Antibody side chains at the surface of a Campylobacter cyclophilin domain protein

The target was a cyclophilin domain protein from Campylobacter.

Target sequence: MKIVFITQSGKVFATLNDSKISRDFYSLLPLKIELKDYAGAEKYAKLARPLDIRDEPSTDGKKGDISYFAPWGNFVIYYKNQPFYEGIIRLGRFDGDFNAVINSKNVEIKVVK

Starting antibody Fv, numbered sequentially along each chain: VH: EVQLQQSGAELVKPGASVKLSCTASGFNIYTDDIHWVKQRPEQGLEWIGRILPFLRSIKYDPKFQGKATITADTSSNSAYLQLSSLTSEDTAVYYCSRRGYASGRDYWGQGTLVTVSA VL: DIQMTQSPSSLSASLGGKVTITCKASQDINKNLAWYQHKPGKGPRLLIHYADNLAPGIPSRFSGSGSGRDYSFSISNLEPEDIATYYCLQDLGLSTFGGGTKLEIK

Modelled complex:
């Protein structure tokens, strides 16, 4: 599933996994979100509702990952590698350079047809 | 301020059970990963298990399955470690700890001494 | 079940010197490894997480490296406060400590 981030500096493309949680996230689009920083490694925004996490494995956070941190209900973008933690669930990845997203305070996320 | 306050020292007989508590302040244990660790001077540190209450995720080292039971009570903001069928091998200091998500920070309780003596 | 082999079990070194401690995992743990300092009467202190990231407030004379199954931890410019036992810990949902390394400074 292809998605696009609309930023002041341009468009950034990403690909979501073919999973139940990624389809649940996809169903929320379009979204306008304010990105906040966490730990100097992640950008995050709290989603308006929890995603369906049933049967989803916990993962690490690799640079370029788009993930969900279930305990806090957060949409997460990793711009540095982070270790395994229970409750991190991968949604997808950026297709290439995503600095325009990391350097933006506000972004809009849309589906790509 | 994040703190973990553990229950006091226990003197117990072989074959009995004991339940240790770990009460959090400054954070909500419901959404955090709480670990239990056994420390014996000659054996070093041993990881017992962990709980993340939000996910209802509880995991144990295989050596402690059947020995240890980890629970949490969100209304008291507390995690618990129950040890059953106590032997002299269970004499140790037991720590609870909170591992912070993605921060490189963790917090440790002060430890609880359990002494198993006839 | 992942086993951790930590070496050496003890070390003696001089002030201002450097020591290196190693941990080998029984399988690939993909840098999911931390280093702890433990002193008598205190809880363990996190020094390094994710194999090579300094924990907040930890001096840069502590360092870690490695990948796959093989990991190293070093202390440079040894100080008297570094007298402690050091442990590696792997964490992939189940955790395992290494056997520990007792550091003495002569």
């Amino acid at each position: 599933m292809k998605i696009v981030f609309i930023t002041q500096s341009g468009k950034v493309f990403a690909t979501l996994n073919d999973s139940k949680i990624s389809r649940d996230f996809y169903s929320l689009l379009p979204l306008k979100i304010e990105l906040k920083d966490y730990a100097g490694a992640e950008k995050y925004a709290k989603l308006a509702r929890p995603l369906d996490i049933r049967d989803e494995p916990s993962t690490d956070g690799k640079k370029g990952d788009i993930s969900y941190f279930a305990p806090w209900g957060n949409f997460v973008i990793y711009y540095k590698n982070q270790p395994f933690y229970e409750g991190i669930i991968r949604l997808g990845r950026f297709d290439g350079d995503f600095n325009a997203v990391i350097n933006s305070k506000n972004v809009e996320i849309k589906v790509v047809k | 301020e994040v703190q973990l306050q553990q229950s006091g020292a226990e003197l117990v007989k072989p074959g009995a059970s004991v339940k240790l508590s770990c009460t959090a302040s400054g954070f909500n244990i419901y959404t955090d990963d709480i670990h239990w660790v056994k420390q014996r001077p000659e054996q070093g540190l041993e990881w017992i298990g962990r709980i993340l209450p939000f996910l209802r995720s509880i995991k144990y080292d295989p050596k402690f399955q059947g020995k240890a039971t980890i629970t949490a009570d969100t209304s008291s903001n507390s995690a618990y470690l129950q040890l059953s069928s106590l032997t002299s091998e269970d004499t140790a200091v037991y720590y609870c700890s909170r591992r912070g998500y993605a921060s490189g920070r963790d917090y440790w309780g002060q430890g609880t001494l359990v002494t198993v003596s006839a | 079940d992942i086993q951790m082999t930590q070496s050496p079990s003890s070390l003696s070194a001089s002030l201002g010197g450097k020591v290196t401690i190693t941990c080998k995992a029984s399988q690939d743990i993909n840098k999911n490894l931390a280093w702890y300092q433990h002193k008598p009467g205190k809880g363990p202190r996190l020094l390094i997480h994710y194999a090579d990231n300094l924990a907040p407030g930890i001096p840069s004379r502590f360092s870690g490296s490695g990948s796959g199954r093989d990991y190293s931890f070093s202390i440079s410019n040894l100080e008297p406060e570094d007298i402690a036992t050091y442990y590696c810990l792997q964490d992939l949902g189940l955790s395992t400590f290494g056997g520990g390394t007792k550091l003495e400074i002569k």

All structures and binding outcomes here were predicted by computation, and none was measured.

The first step made the swaps heavy G100A and heavy A102G in CDR-H3, and predicted affinity rose. Heavy position 100 only grazed target Y85, before and after. Glycine at heavy 102 gave up alanine's packing against target Y38 but kept the backbone hydrogen bond to target Q82, and heavy L52 gained contact with target P71. Moving a methyl group along the loop may have let it settle better, though neither swap could be credited alone. Both were carried forward.

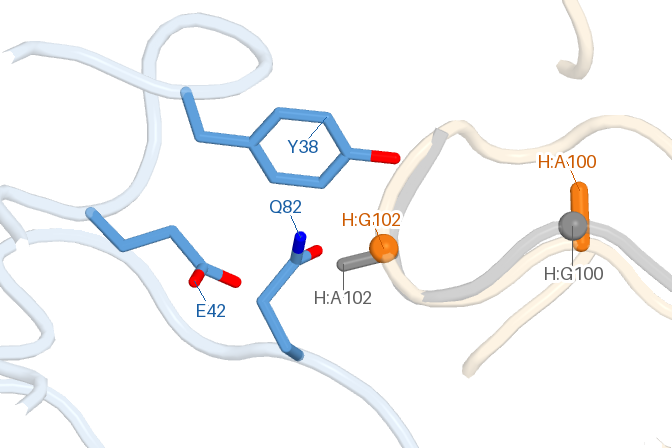
Heavy A102G and G100A are shown with target Y38, E42 and Q82, with old side chains in gray, new ones in orange and target residues in blue. Here and below, any dashes link polar atoms that lie close in one sampled model; the description keeps to bonds found in a majority of the models.

Heavy A100D with light D91E greatly reduced predicted binding relative to the best design so far. The heavy-chain aspartate only brushed target Y38, and the light-chain glutamate lost a faint contact with target F84. Heavy D33 stopped packing against target Y85, as did heavy L52 against target P71. New hydrogen bonds elsewhere apparently did not compensate, perhaps because a charge near aromatic rings is costly to strip of water.

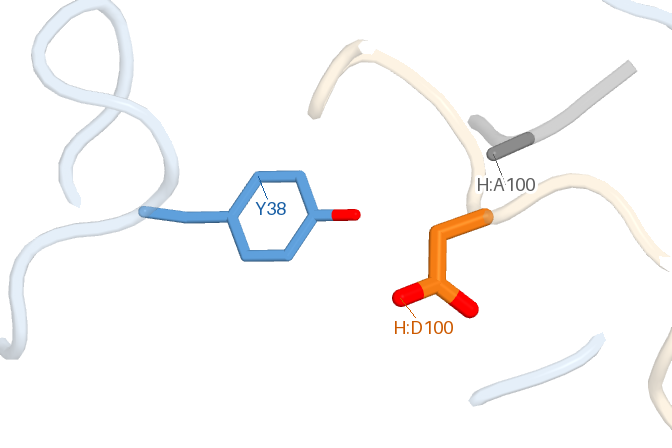
Heavy A100D is shown beside target Y38.

Heavy G102T with light N32L was strongly disfavored by the calculation. The glycine backbone had bonded to target Q82, and the CDR-L1 asparagine to the backbone of target F84. The variant could not be placed reliably, so its contacts were unknown. Threonine restricts a backbone more than glycine does, and a leucine side chain cannot form hydrogen bonds, so either swap could have been responsible.

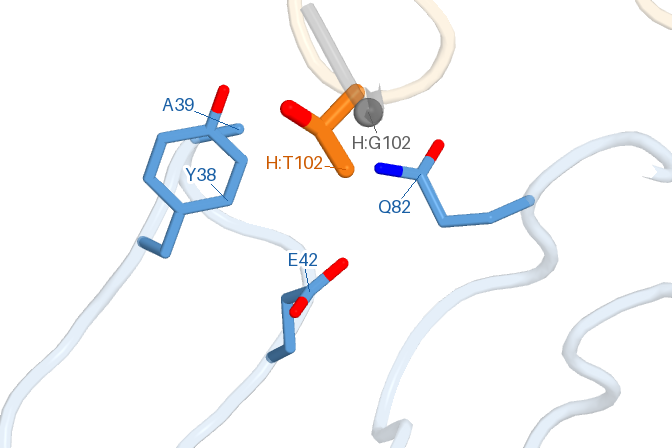
Heavy G102T is laid onto the earlier design's pose near target Y38, A39, E42 and Q82.

Predicted affinity fell with heavy G102L and light D91E. Leucine packed against target Y38, Y78 and Q82, but the backbone bond to target Q82 disappeared, and the glutamate found no stable partner. Heavy D33 also lost its hold on target Y85, and heavy L52 left target P71. The added packing seemed to come at the expense of the surrounding fit.

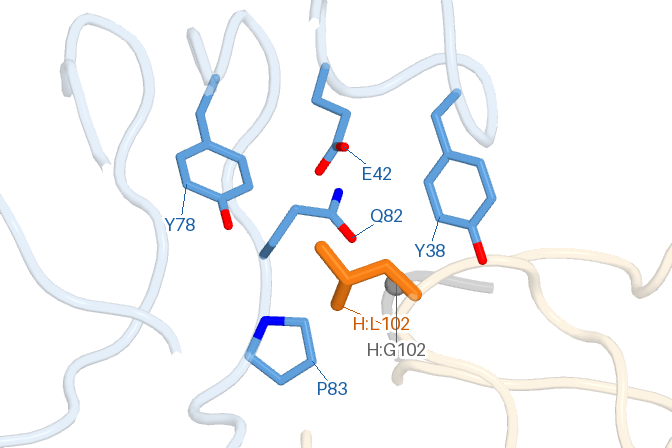
Heavy G102L is shown among target Y38, E42, Y78, Q82 and P83.

The next step, heavy D32T with heavy F54I, underperformed in silico by a wide margin. The CDR-H1 aspartate had scarcely reached target Y85, whereas the CDR-H2 phenylalanine had rested on target A70 and P71. No dependable pose emerged. Aromatic rings often stack well on proline, which made the lost ring a plausible but unproven cause.

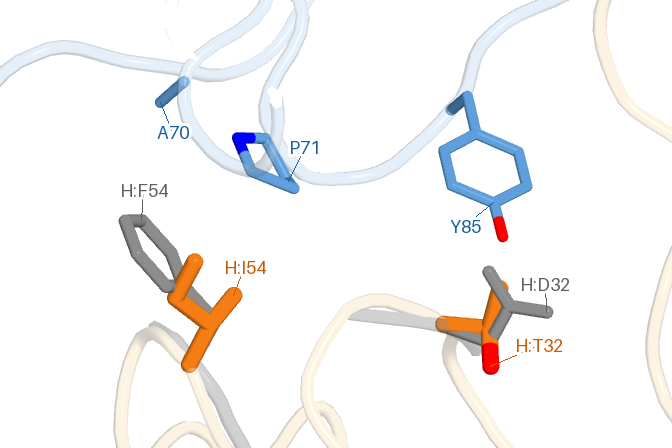
Heavy F54I and D32T are overlaid on the earlier design's pose with target A70, P71 and Y85.

With heavy T31G and heavy Y101V, predicted affinity fell sharply. The threonine had packed against target P71. The CDR-H3 tyrosine had nestled among target Y38, E42, F69, W72, Y85 and I88, hydrogen bonding to target E42 and Y78 and, through its backbone, to target Y38. The new arrangement was uncertain, but a short, nonpolar valine probably could neither fill that pocket nor satisfy its polar groups.

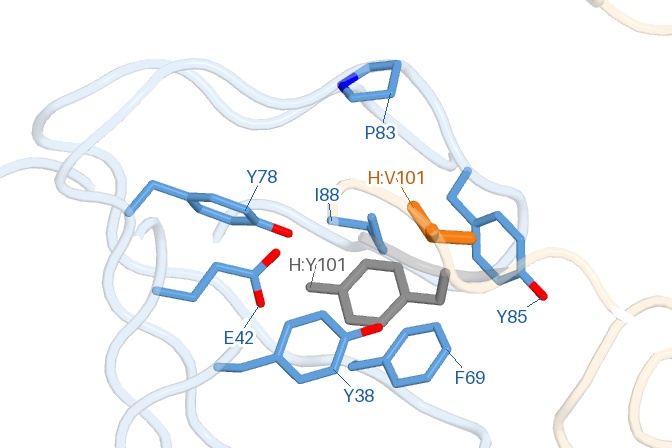
Heavy Y101V is shown with target Y38, E42, F69, Y78, Y85 and I88.

Heavy G102I and light L92V together reduced predicted binding by a large amount. Isoleucine pressed against target Y38, E42 and Q82 but lacked glycine's backbone bond to target Q82. In CDR-L3, leucine had packed against target F84, while the shorter valine made no lasting contact. Either loss may have mattered, and a new bond from heavy S57 to target E86 did not rescue the design.

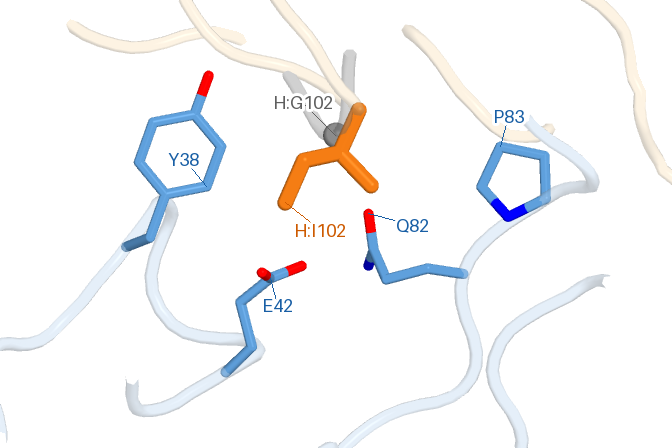
Heavy G102I is shown near target Y38, E42, Q82 and P83.

The calculation disfavored light Y50H with light L92I. The CDR-L2 tyrosine had lain across target loop residues N81, Q82 and P83, of which the smaller histidine covered only the proline. Isoleucine merely skimmed target F84, and heavy L52 lost contact with target P71. Both swaps thinned the packing along the same target loop, which probably contributed.

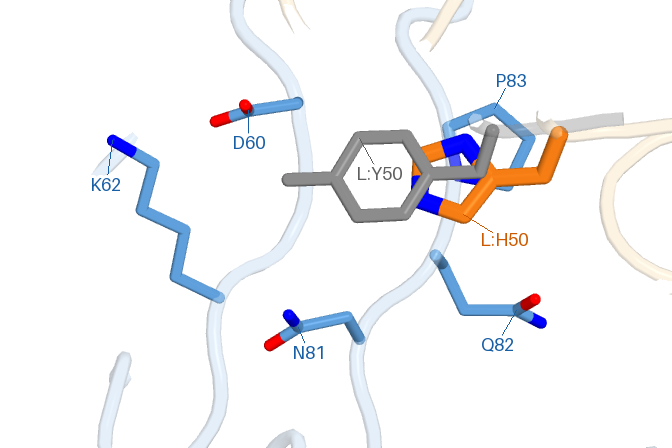
Light Y50H is shown with target D60, K62, N81, Q82 and P83.

Heavy D32E with light N53S outperformed the best design so far in silico. Aspartate had only grazed target Y85, but glutamate, one methylene longer, packed against target W72 and hydrogen bonded to it. Tryptophan's ring NH is a suitable donor for a carboxylate. Light position 53 had no stable contact in either form.

Elsewhere, heavy T31 gained a backbone bond to target W72, heavy S57 bonded to target E86, and the backbone bond to target Q82 passed from heavy G102 to heavy S103. Heavy R50 lost its salt bridge to target E86, and heavy D33 its backbone bond to target Y85. Glutamate's reach was the likeliest explanation, although it was not isolated. Both swaps were kept.

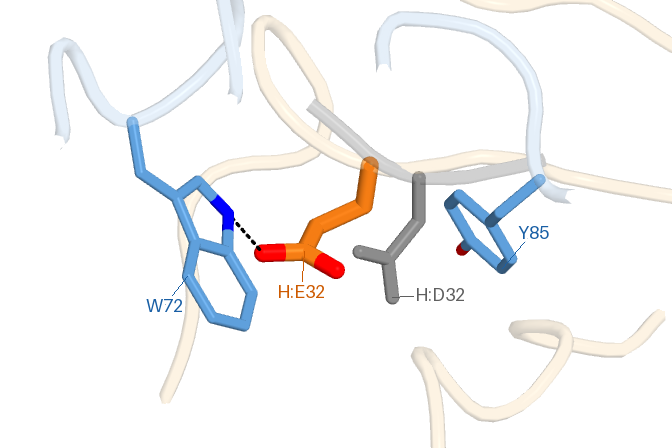
Heavy D32E is shown beside target W72 and Y85.

Heavy T31I and heavy D33T, both in CDR-H1, improved predicted binding. Isoleucine kept the packing on target P71 and the backbone bond to target W72, and added packing against that tryptophan. Threonine at heavy 33 touched target Y85 less than aspartate had. Heavy R50 regained its salt bridge to target E86 as heavy K59 lost its own, and bonding to target Q82 returned from heavy S103 to heavy G102. A larger nonpolar side chain plausibly suited the proline and tryptophan rings, though removing the aspartate's charge may also have helped. The pair joined the best design so far.

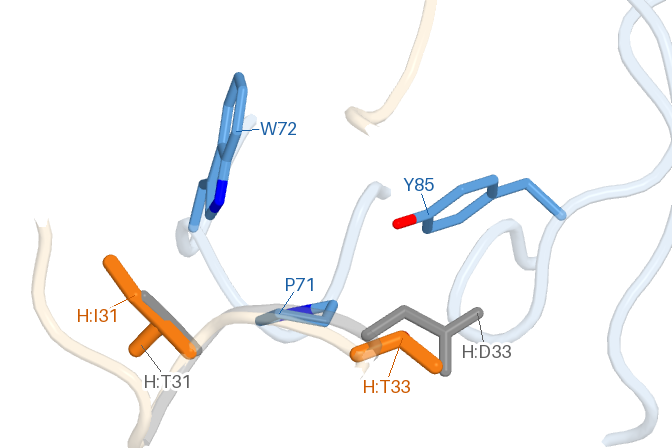
Heavy T31I and D33T are shown with target P71, W72 and Y85.

Predicted affinity fell steeply with heavy L52Y and heavy Y101F. The leucine had packed against target P71 and E86, and the original tyrosine had hydrogen bonded to target E42 and Y78. The variant yielded no trustworthy pose. Phenylalanine retains the ring but lacks the hydroxyl, so those bonds may have been important. Crowding by the larger residue at heavy 52 was also possible.

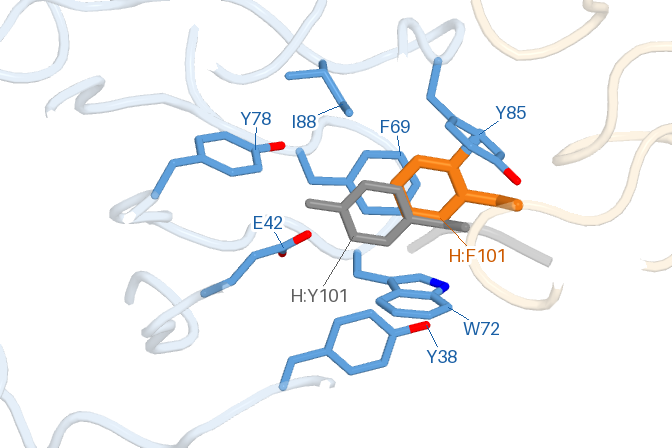
Heavy Y101F is shown among target Y38, E42, F69, W72, Y78, Y85 and I88.

Heavy G102I with heavy S103D greatly underperformed in silico. Isoleucine again exchanged the backbone bond to target Q82 for packing, here against target Y38, A39, E42 and Q82. Aspartate bonded to target Y38, which serine had only brushed. However, heavy Y101 lost its backbone bond to target Y38, and heavy E32 its bond to target W72, suggesting that the new side chains disturbed more useful contacts.

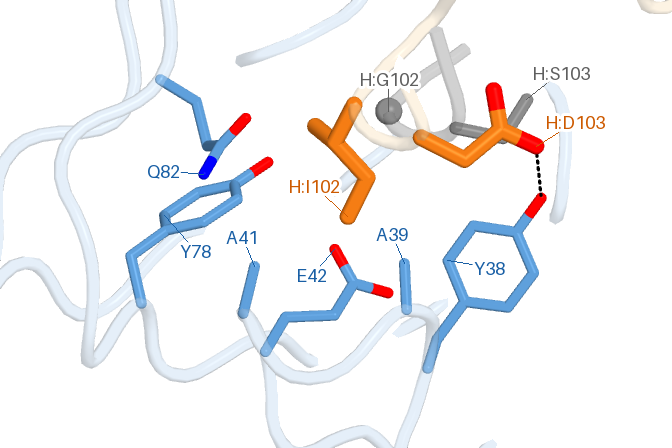
Heavy G102I and S103D are shown with target Y38, A39, A41, E42, Y78 and Q82.

Heavy F54R with light D91W left predicted binding essentially unchanged. Arginine kept the packing against target P71 and bonded to its backbone, but lost target A70 and brought a positive charge near target K46. Tryptophan packed against target P83, where aspartate had only skimmed target F84. Heavy L55 moved from target E86 to target I53, A70 and P71. Gains and losses may have cancelled, and neither swap was kept.

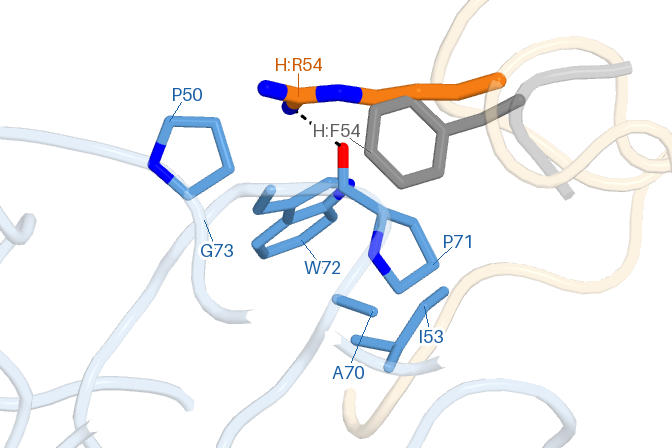
Heavy F54R is shown near target P50, I53, A70, P71, W72 and G73.

The calculation strongly disfavored light Y50L with light G93E. Leucine still contacted target N81, Q82 and P83, and glutamate packed against target F84, which glycine had hardly reached. Light L92, however, lost that phenylalanine, and heavy I31 lost its backbone bond to target W72. Glutamate may have displaced a better nonpolar partner, but the contacts did not fully explain so large a fall.

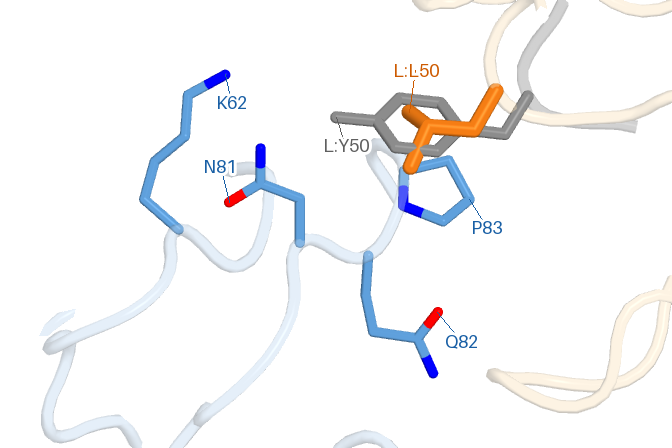
Light Y50L is shown with target K62, N81, Q82 and P83.

Predicted binding was much reduced by heavy K59S with light G93D. Faint contacts from the lysine to target E86 and from the glycine to target F84 vanished, and neither replacement engaged the target steadily. The antibody shifted, again losing the heavy I31 backbone bond to target W72 and the light L92 packing against target F84. The harm may have been indirect, through loop shape or a weaker attraction to the target's glutamate.

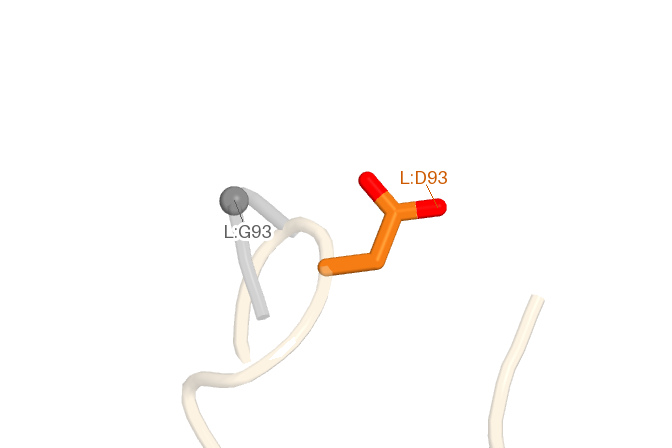
Light G93D is shown with the old binder laid onto the new pose and no target residue close enough to draw.

Heavy E32Y combined with light N32L made predicted affinity fall substantially. Tyrosine lay against target W72 without glutamate's hydrogen bond. Leucine kept asparagine's contact with target P83 and met the charged target D60, but lost the bond to the backbone of target F84. Backbone bonds to target Y85 and Q82 changed heavy-chain partners, and light Y50 lost contact with target Q82. At both swapped positions, packing appeared to be a poor substitute for a hydrogen bond.

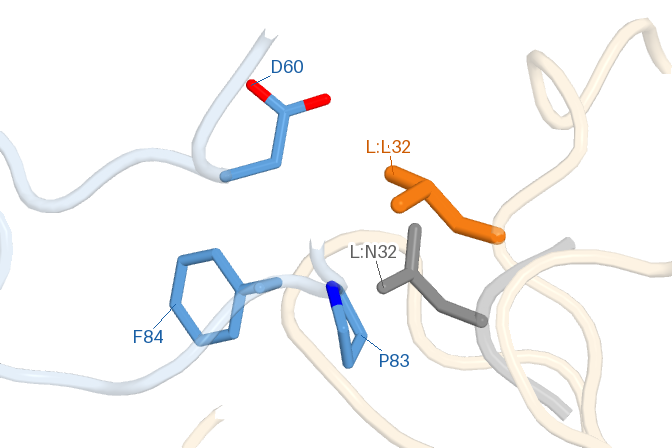
Light N32L is shown beside target D60, P83 and F84.

Heavy S57N with light Y50Q underperformed severely in silico. Asparagine preserved serine's bond to target E86 and added packing, while glutamine kept target Q82 and P83 but lost target N81. Heavy I31 lost its backbone bond to target W72, and heavy L52 and L55 came away from target P71 and E86, respectively. The cost may have been spread across the interface.

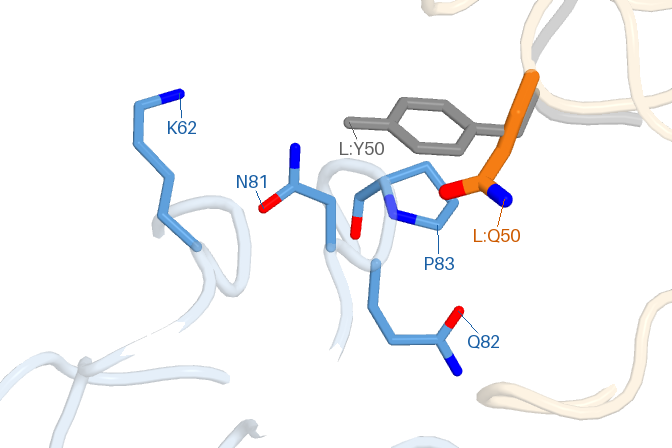
Light Y50Q is shown near target K62, N81, Q82 and P83.

Heavy R99Y with heavy A100D was heavily disfavored by the calculation. The arginine backbone had bonded to target Y85, which the alanine only grazed. The modelled complex was too uncertain to reveal new contacts. Aspartate at heavy 100 had accompanied a large fall before, hinting that it fitted poorly, though losing the arginine could also have reshaped CDR-H3.

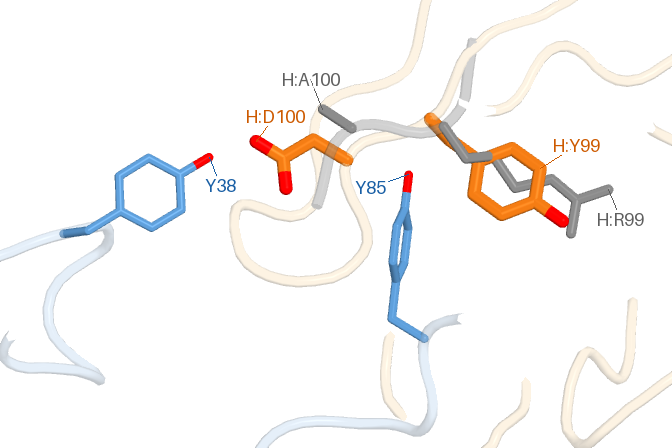
Heavy R99Y and A100D are laid onto the earlier design's pose with target Y38 and Y85.

The overall best design carried heavy T31I, D32E, D33T, G100A and A102G, together with light N53S. It far outperformed the starting design in silico, and its interface was predicted with confidence.

Final sequence: VH: EVQLQQSGAELVKPGASVKLSCTASGFNIYIETIHWVKQRPEQGLEWIGRILPFLRSIKYDPKFQGKATITADTSSNSAYLQLSSLTSEDTAVYYCSRRAYGSGRDYWGQGTLVTVSA VL: DIQMTQSPSSLSASLGGKVTITCKASQDINKNLAWYQHKPGKGPRLLIHYADSLAPGIPSRFSGSGSGRDYSFSISNLEPEDIATYYCLQDLGLSTFGGGTKLEIK

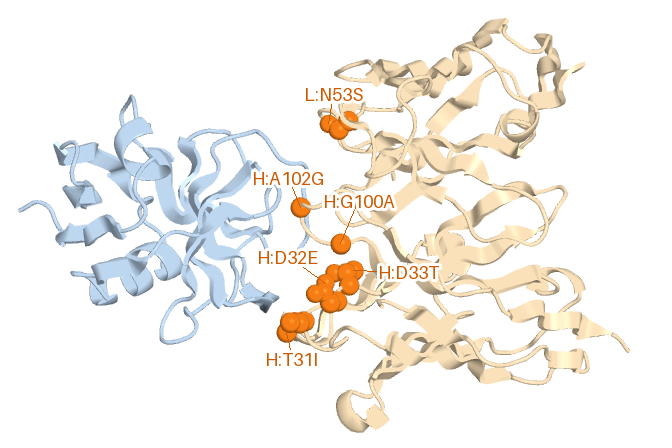
The whole final complex is shown with the target in pale blue, the binder in pale orange and the side chains that differ from the start as orange spheres.

Against this target, the predictions favored a tyrosine at heavy 101, filling the largely aromatic pocket and bonding to target E42 and Y78, flanked by alanine at heavy 100 and glycine at heavy 102. At target P71 and W72, they favored a nonpolar isoleucine at heavy 31 and a hydrogen-bonding glutamate at heavy 32. Heavy F54 also covered the proline, although arginine was tolerated there alongside light D91W. Target E86 was met by the positive charge of heavy R50, the hydroxyl of heavy S57 and packing from heavy L52 and L55. Along the target loop from N81 to Y85, the preferred partners were the broad ring of light Y50, the amide of light N32, the nonpolar reach of light L92 and the backbones of heavy R99 and G102.

The predictions disfavored designs with larger side chains at heavy 102, aspartate at heavy 100, acidic residues at light 93, leucine at light 32, or replacements for heavy Y101, light Y50 or light L92. Because the swaps came in pairs, each preference remained an inference. Added packing tended to accompany a rise in predicted affinity when the swapped residue kept or gained a hydrogen bond, and a fall when it gave one up.